An aspartate on a target helix, hydrogen-bonded to the backbone of both CDR1 and CDR2 of the starting nanobody (VHH), marked this site on a Clostridium branched-chain amino acid ABC transporter substrate-binding protein. All structures and rankings were computed from predictions of each variant's interface, and none was measured.

Target sequence: MAVSDKDKIDSIGTDSGFGNIILTIDDDLSWRNEYDHLNILQDKINSYLEFIDNGELYKNYPDAEGKRIEILINFKNGITPKCQAYLNRVRNKLIILGINVVYNIED

Starting nanobody: QLQLVESGGGLVQPGGSLRLSCEASGFTSSVSVMGWYRQAPGKQRELVAFIFFHGRAGYADSVKGRFTISRDNAKNTVYLQMNSLRPEDTAIYYCAKLVALGGVRRIDITAYWGKGTPVTVSS

A model of the two together, with the target as the first chain:
């Protein structure tokens, strides 16, 4: 269970160009219980922030030093307006630390 | 009880140095990014420097090469070494700690602020 497994980084890589480290969250949950879904996503993002903050990212990927970091959330079941507003607030607060937050919706 | 206690501010001549300290207590957050902001009279509060728990840091362009942020995790303390001080560095300096992404009911990010320590650079 990707997003539900808060102790796991679902995937990590670089973009095809130069410069960004991409940490991907796979969000496979339905929106039938939006409040629980948002709590699970928040815990997952906090675990990703801890991975960055405690240096585990740089231990595993030394070339990440000095690069911008992007957290990418892949939603299998779309996104709700509340989640979109939440992610906008998260992005605005993290960008000054060199961490961007974006999402993609799978087909 | 969550506290951020700043110290080390004061009056200093241009070209002088000051060392600010911020001791954090009572925090159990999974994220421990800390930093310094400053606010001069009539201006918006601006970022000066931040530091991740593992020691990587970032700086505002206006202070690069003059200021150094560091931390002692055993003491839960963050320092700002300010060298080559200029009159435009005059401000109240605030310690900040990002506690975690929280506020589930409002779904927001929270940060905690100290009360500030004034720094005056004047001849």
């Amino acid at each position: 269970m990707a997003v539900s497994d808060k102790d796991k980084i679902d995937s990590i890589g670089t973009d095809s160009g130069f410069g960004n480290i991409i940490l991907t969250i796979d969000d496979d949950l339905s929106w039938r219980n939006e409040y629980d879904h948002l709590n699970i996503l928040q815990d997952k993002i906090n675990s990703y922030l801890e991975f960055i903050d405690n240096g585990e990212l740089y231990k595993n990927y030394p070339d990440a030093e000095g690069k911008r970091i992007e957290i990418l959330i892949n939603f299998k079941n779309g996104i709700t307006p509340k989640c979109q507003a939440y992610l906008n607030r998260v992005r605005n607060k993290l960008i000054i630390l060199g961490i961007n937050v974006v999402y993609n919706i799978e087909d | 009880q969550l506290q951020l206690v700043e110290s080390g501010g004061g009056l200093v001549q241009p070209g002088g140095s000051l060392r600010l300290s911020c001791e954090a207590s009572g925090f159990t957050s999974s994220v421990s990014v800390m930093g310094w902001y400053r606010q001069a009279p009539g201006k918006q509060r601006e970022l000066v420097a931040f530091i991740f728990f593992h020691g990587r840091a970032g700086y505002a362009d206006s202070v690069k090469g003059r200021f150094t942020i560091s931390r002692d995790n055993a003491k839960n303390t963050v320092y700002l070494q300010m060298n080559s001080l200029r009159p435009e560095d005059t401000a109240i300096y605030y310690c900040a700690k990002l506690v975690a992404l929280g506020g589930v009911r409002r779904i927001d990010i929270t940060a905690y602020w100290g009360k500030g320590t004034p720094v005056t650079v004047s001849s």

Numbering is sequential along each chain, with no antibody scheme, making that aspartate target D53. Each mutant was made from and compared with the incumbent, the best nanobody so far.

## Mutant 1: R56->W

R56->W in CDR2 ranked lower than the starting design. The arginine had rested against target Y58 and formed a salt bridge with target E65. The mutant could not be placed reliably, but losing that charge pairing was a plausible cause.

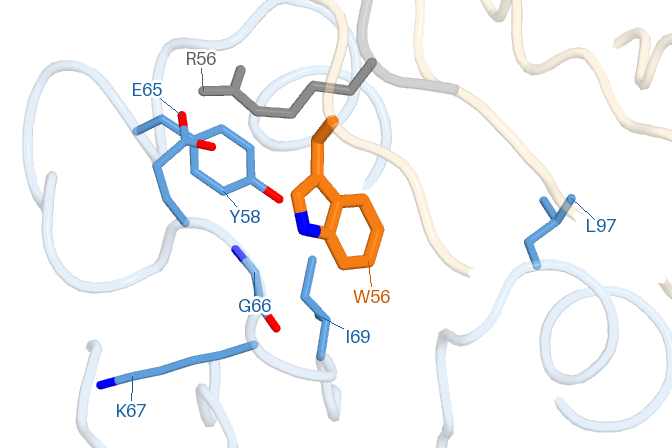
R56->W near target Y58 and E65, with the old side chain gray, the new one orange and target residues blue. Here and below, any dashes link polar atoms that lie close in one sampled model; only those that persist from model to model count as bonds in the text.

## Mutant 2: H54->L

H54->L in CDR2 ranked far lower. The histidine had hydrogen-bonded to the backbone of target D53 through both its main chain and its ring, while touching target N54, G55 and Y58. No dependable pose emerged; a bulky, nonpolar leucine may have suited this polar edge poorly.

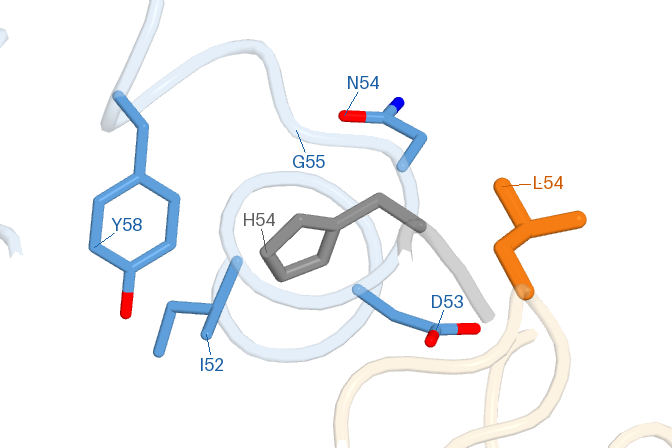
H54->L beside target D53, N54, G55 and Y58.

## Mutant 3: F50->N

With F50->N in CDR2, the design ranked lower. The phenylalanine had lain against target L97, a hydrophobic contact that a small amide would probably replace badly, although the new geometry was uncertain.

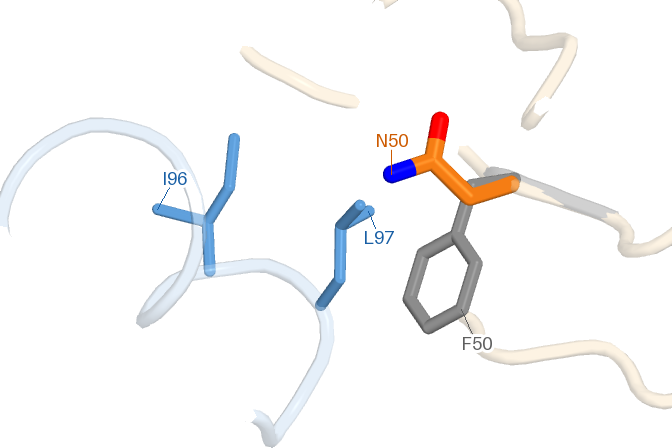
F50->N laid onto the earlier design's pose, near target I96 and L97.

## Mutant 4: F50->L

F50->L also ranked lower. Leucine kept a nonpolar side chain at the position that had met target L97, yet gave no trustworthy pose. The ring's size or shape therefore seemed to matter beyond hydrophobicity alone.

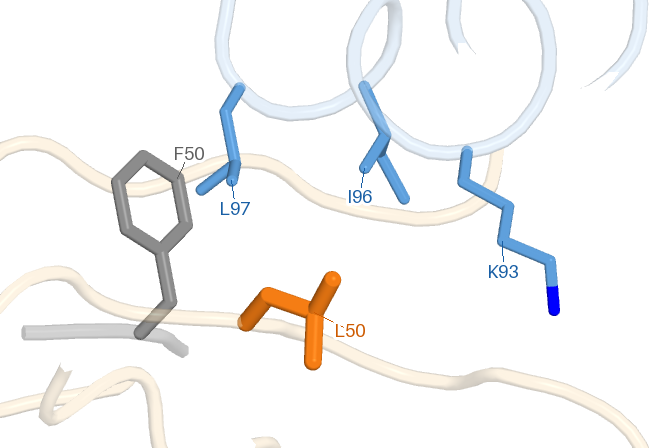
F50->L with target K93, I96 and L97.

## Mutant 5: R56->F

R56->F ranked below the incumbent. Phenylalanine could in principle contact target Y58, though its placement was unresolved. Like tryptophan, it lacked a positive charge for target E65, again suggesting that the salt bridge mattered.

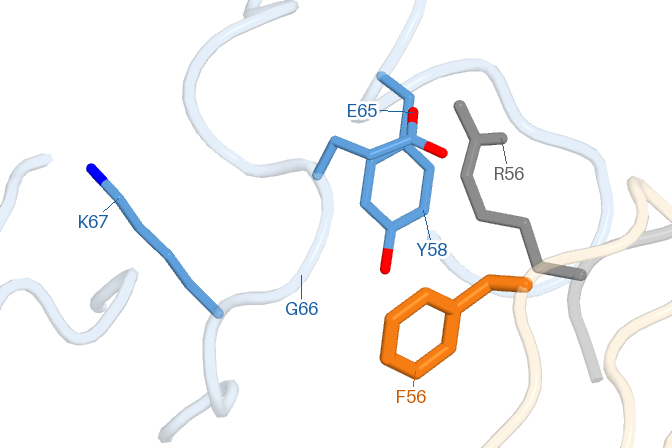
R56->F near target Y58, E65, G66 and K67.

## Mutant 6: F50->L, I107->F and D108->G

Combining F50->L with the CDR3 mutations I107->F and D108->G gave a lower rank. Binder F50 had touched target L97, binder I107 had contacted target L38 and Y86 with a backbone hydrogen bond to R89, and binder D108 had formed a salt bridge with that arginine. The new contacts could not be assigned. Since F50->L had ranked lower alone, the result said little about either CDR3 mutation.

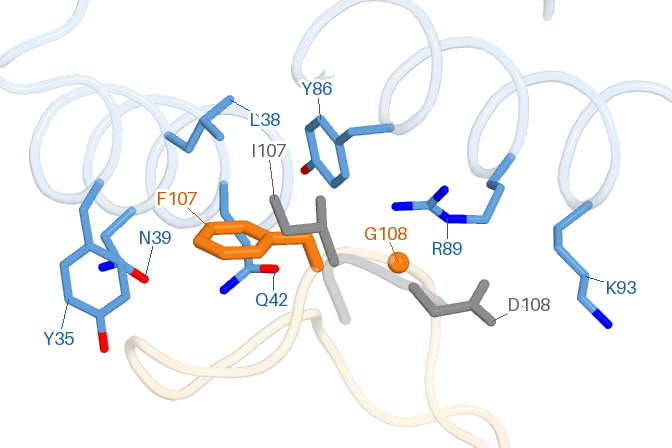
I107->F and D108->G near target L38, Q42, Y86 and R89.

## Mutant 7: S32->Q, F53->G and V104->G

Together, S32->Q in CDR1, F53->G in CDR2 and V104->G in CDR3 ranked higher, and all were carried forward. Binder positions 32 and 53 kept their backbone hydrogen bonds to target D53, although the phenylalanine's packing there disappeared. Where binder V104 had leaned on target Y35 and N39, the glycine hydrogen-bonded to them through its backbone.

Elsewhere, binder V33 gained packing and a backbone hydrogen bond with target D53, and binder R106 gained a backbone bond to target Q42. Removing bulk may have let the loops settle closer, but no mutation could be credited separately.

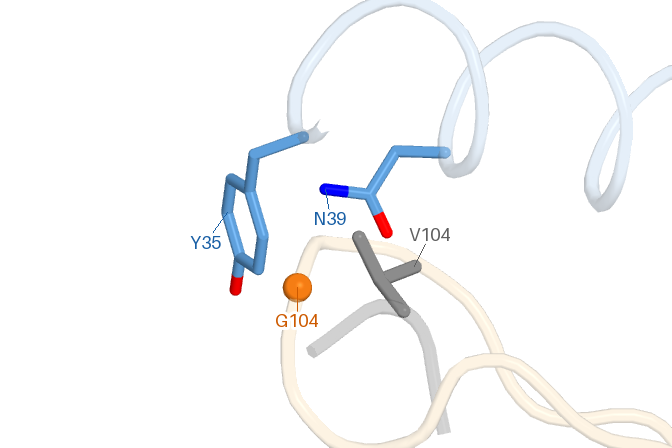
V104->G beside target Y35 and N39, with the old binder laid onto the new pose.

## Mutant 8: I107->G

I107->G ranked about level with the new incumbent and was not kept. The isoleucine had packed against target L38 and Y86, whereas glycine only grazed Q42 and Y86, and binder R106 lost its bond to target Q42. The contacts did not explain why these losses were tolerated.

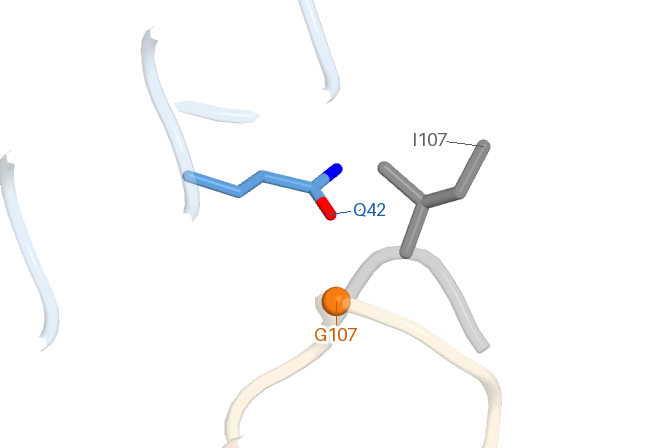
I107->G near target Q42, with the old binder laid onto the new pose.

## Mutant 9: D108->T

The rank fell with D108->T. The aspartate had combined a backbone hydrogen bond to target Q42 with a salt bridge to target R89; threonine kept neither and merely brushed Q42. Either loss could have contributed, and threonine's branching near the backbone may have disturbed the loop.

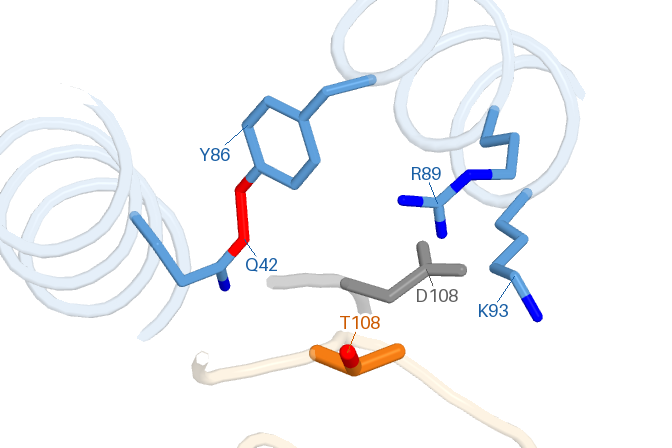
D108->T with target Q42, Y86, R89 and K93.

## Mutant 10: F50->W

F50->W ranked lower. The larger ring retained contact with target L97 and also reached I96, but binder R106 lost its backbone bond to target Q42. Extra bulk may have shifted the nanobody at the expense of CDR3.

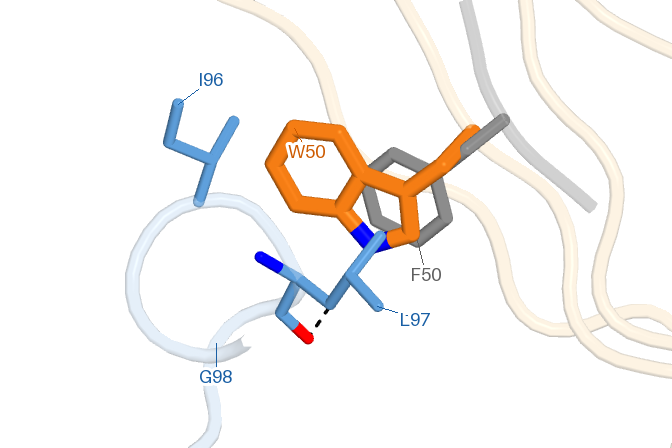
F50->W beside target I96, L97 and G98.

## Mutant 11: F52->N

F52->N in CDR2 placed the design far below the incumbent. The ring had sat against target D53 and I99, and no reliable complex was predicted without it. Asparagine was probably too small and polar to fill that space.

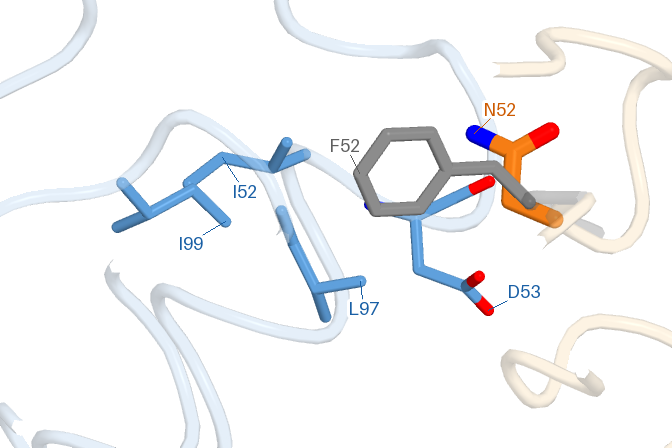
F52->N laid onto the earlier design's pose, near target I52, D53, L97 and I99.

## Mutant 12: I109->D

I109->D in CDR3 left the rank essentially unchanged, and the incumbent stayed. Packing against target V90, K93 and L94 gave way to a backbone hydrogen bond to K93. The polar contact may have offset the lost packing, or this side chain may have contributed little.

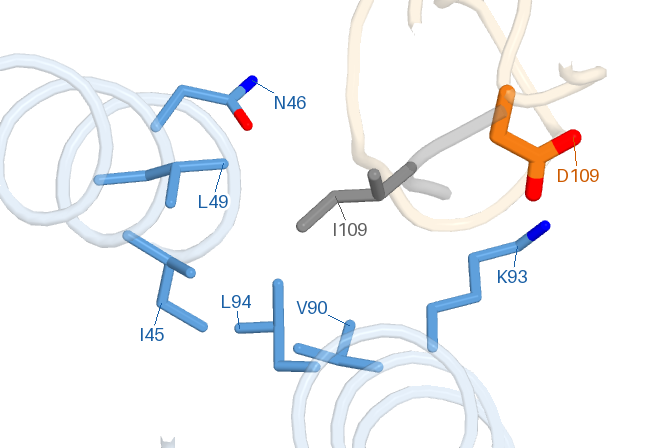
I109->D near target V90, K93 and L94.

## Mutant 13: V33->L, G53->S and D108->S

The mutant carrying V33->L, G53->S and D108->S ranked far lower. Binder V33 and G53 had both made backbone hydrogen bonds to target D53, with the valine also touching target D53 and L97. Binder D108 had engaged target Q42 and R89. Larger side chains might have crowded target D53, but the pose was uncertain and the effects were inseparable.

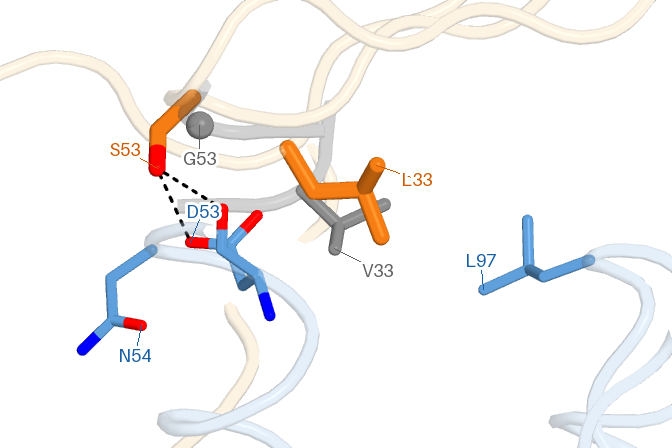
V33->L and G53->S with target D53, N54 and L97.

## Mutant 14: F52->G

F52->G ranked far lower. It removed the side chain that had met target D53 and I99 and, like asparagine, left no well-defined pose. Both results pointed to this ring as a hydrophobic anchor.

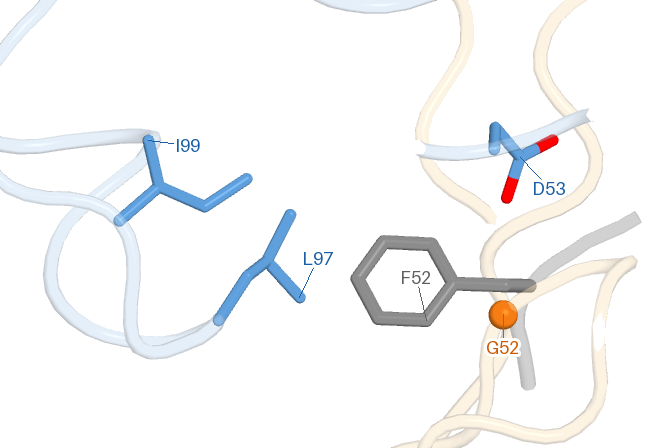
F52->G near target D53, L97 and I99.

## Mutant 15: H54->S

H54->S ranked far higher and became the incumbent. Serine kept the backbone-to-backbone hydrogen bond with target D53 and the contact with N54, while giving up the ring's hydrogen bond and its packing against target G55 and Y58. Binder I107 gained contact with target N39.

The contacts alone did not explain so large a gain. Given the leucine result, a small polar residue may have fitted this edge with less strain than a bulky one.

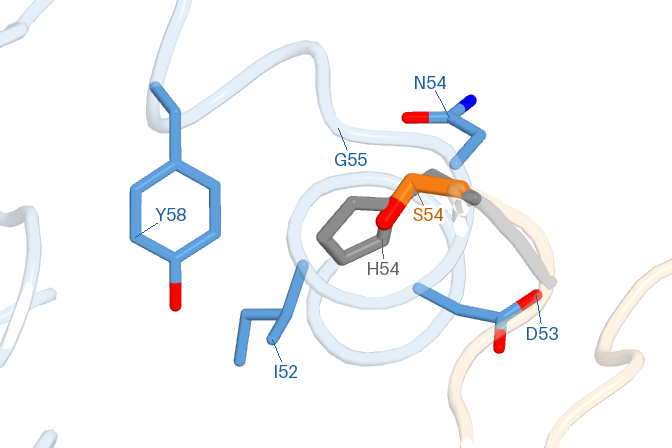
H54->S beside target D53, N54, G55 and Y58.

## Mutant 16: D108->G

Made alone, D108->G ranked higher and was retained. The salt bridge to target R89 vanished, but the backbone hydrogen bond to target Q42 survived. Threonine had lost both in an earlier incumbent, suggesting that backbone geometry mattered more here than charge. Glycine's flexibility may have made that geometry easier to adopt.

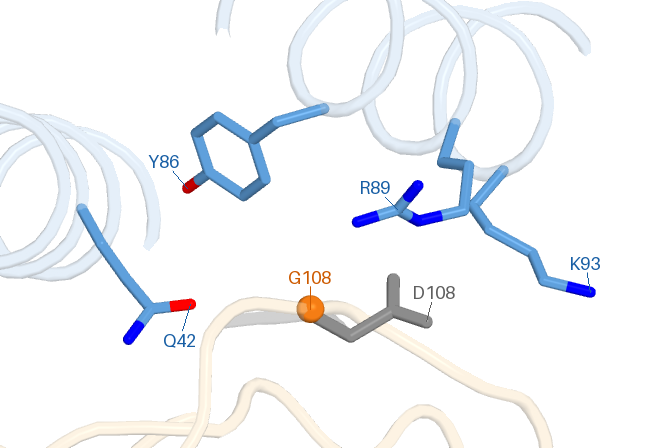
D108->G with target Q42, Y86, R89 and K93.

## Mutant 17: L101->S

L101->S in CDR3 ranked lower. The leucine's backbone had hydrogen-bonded to target Q42 and N46, which serine scarcely reached. Binder S30 gained a hydrogen bond and packing with target E50, and binder A100 met target N46, apparently without compensating. Leucine may have helped hold the loop in position.

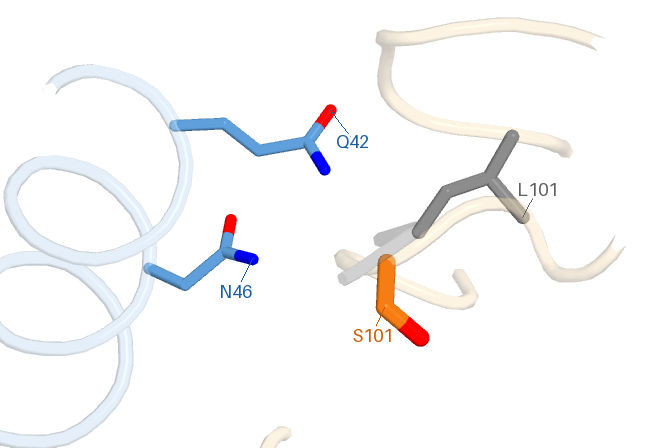
L101->S near target Q42 and N46.

## The resulting design and its interface

Mutant 16 was the best overall. Carrying S32->Q, F53->G, H54->S, V104->G and D108->G, it ranked far higher than the start and had a confidently predicted interface.

Final nanobody: QLQLVESGGGLVQPGGSLRLSCEASGFTSSVQVMGWYRQAPGKQRELVAFIFGSGRAGYADSVKGRFTISRDNAKNTVYLQMNSLRPEDTAIYYCAKLVALGGGRRIGITAYWGKGTPVTVSS

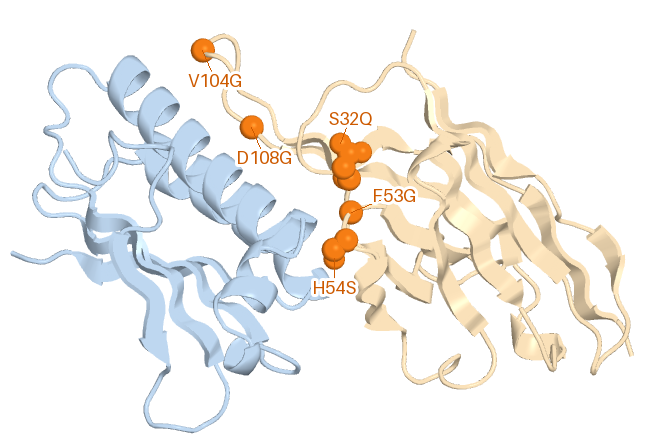
The whole final complex, with the target pale blue, the binder pale orange and side chains that differ from the start as orange spheres.

The predictions favored a binder that offered its backbone to the target's polar residues: positions 32, 33, 53 and 54 to target D53, positions 101, 106 and 108 to target Q42, and position 101 also to target N46. Small, polar serine suited binder position 54, glycine suited 108, and leucine outranked serine at 101. Binder Q32, G53 and G104 were supported only as a group.

The favored side-chain anchors were aromatic binder F52 against target I52, D53 and I99, aromatic binder F50 against target L97, and positively charged binder R56 beside target Y58 and E65. Binder positions 107 and 109 each tolerated the one substitution tested alone. The predictions argued against removing the ring at 52, exchanging phenylalanine at 50 for smaller or larger residues, trading the charge at 56 for an aromatic ring, and placing leucine at 54 or threonine at 108.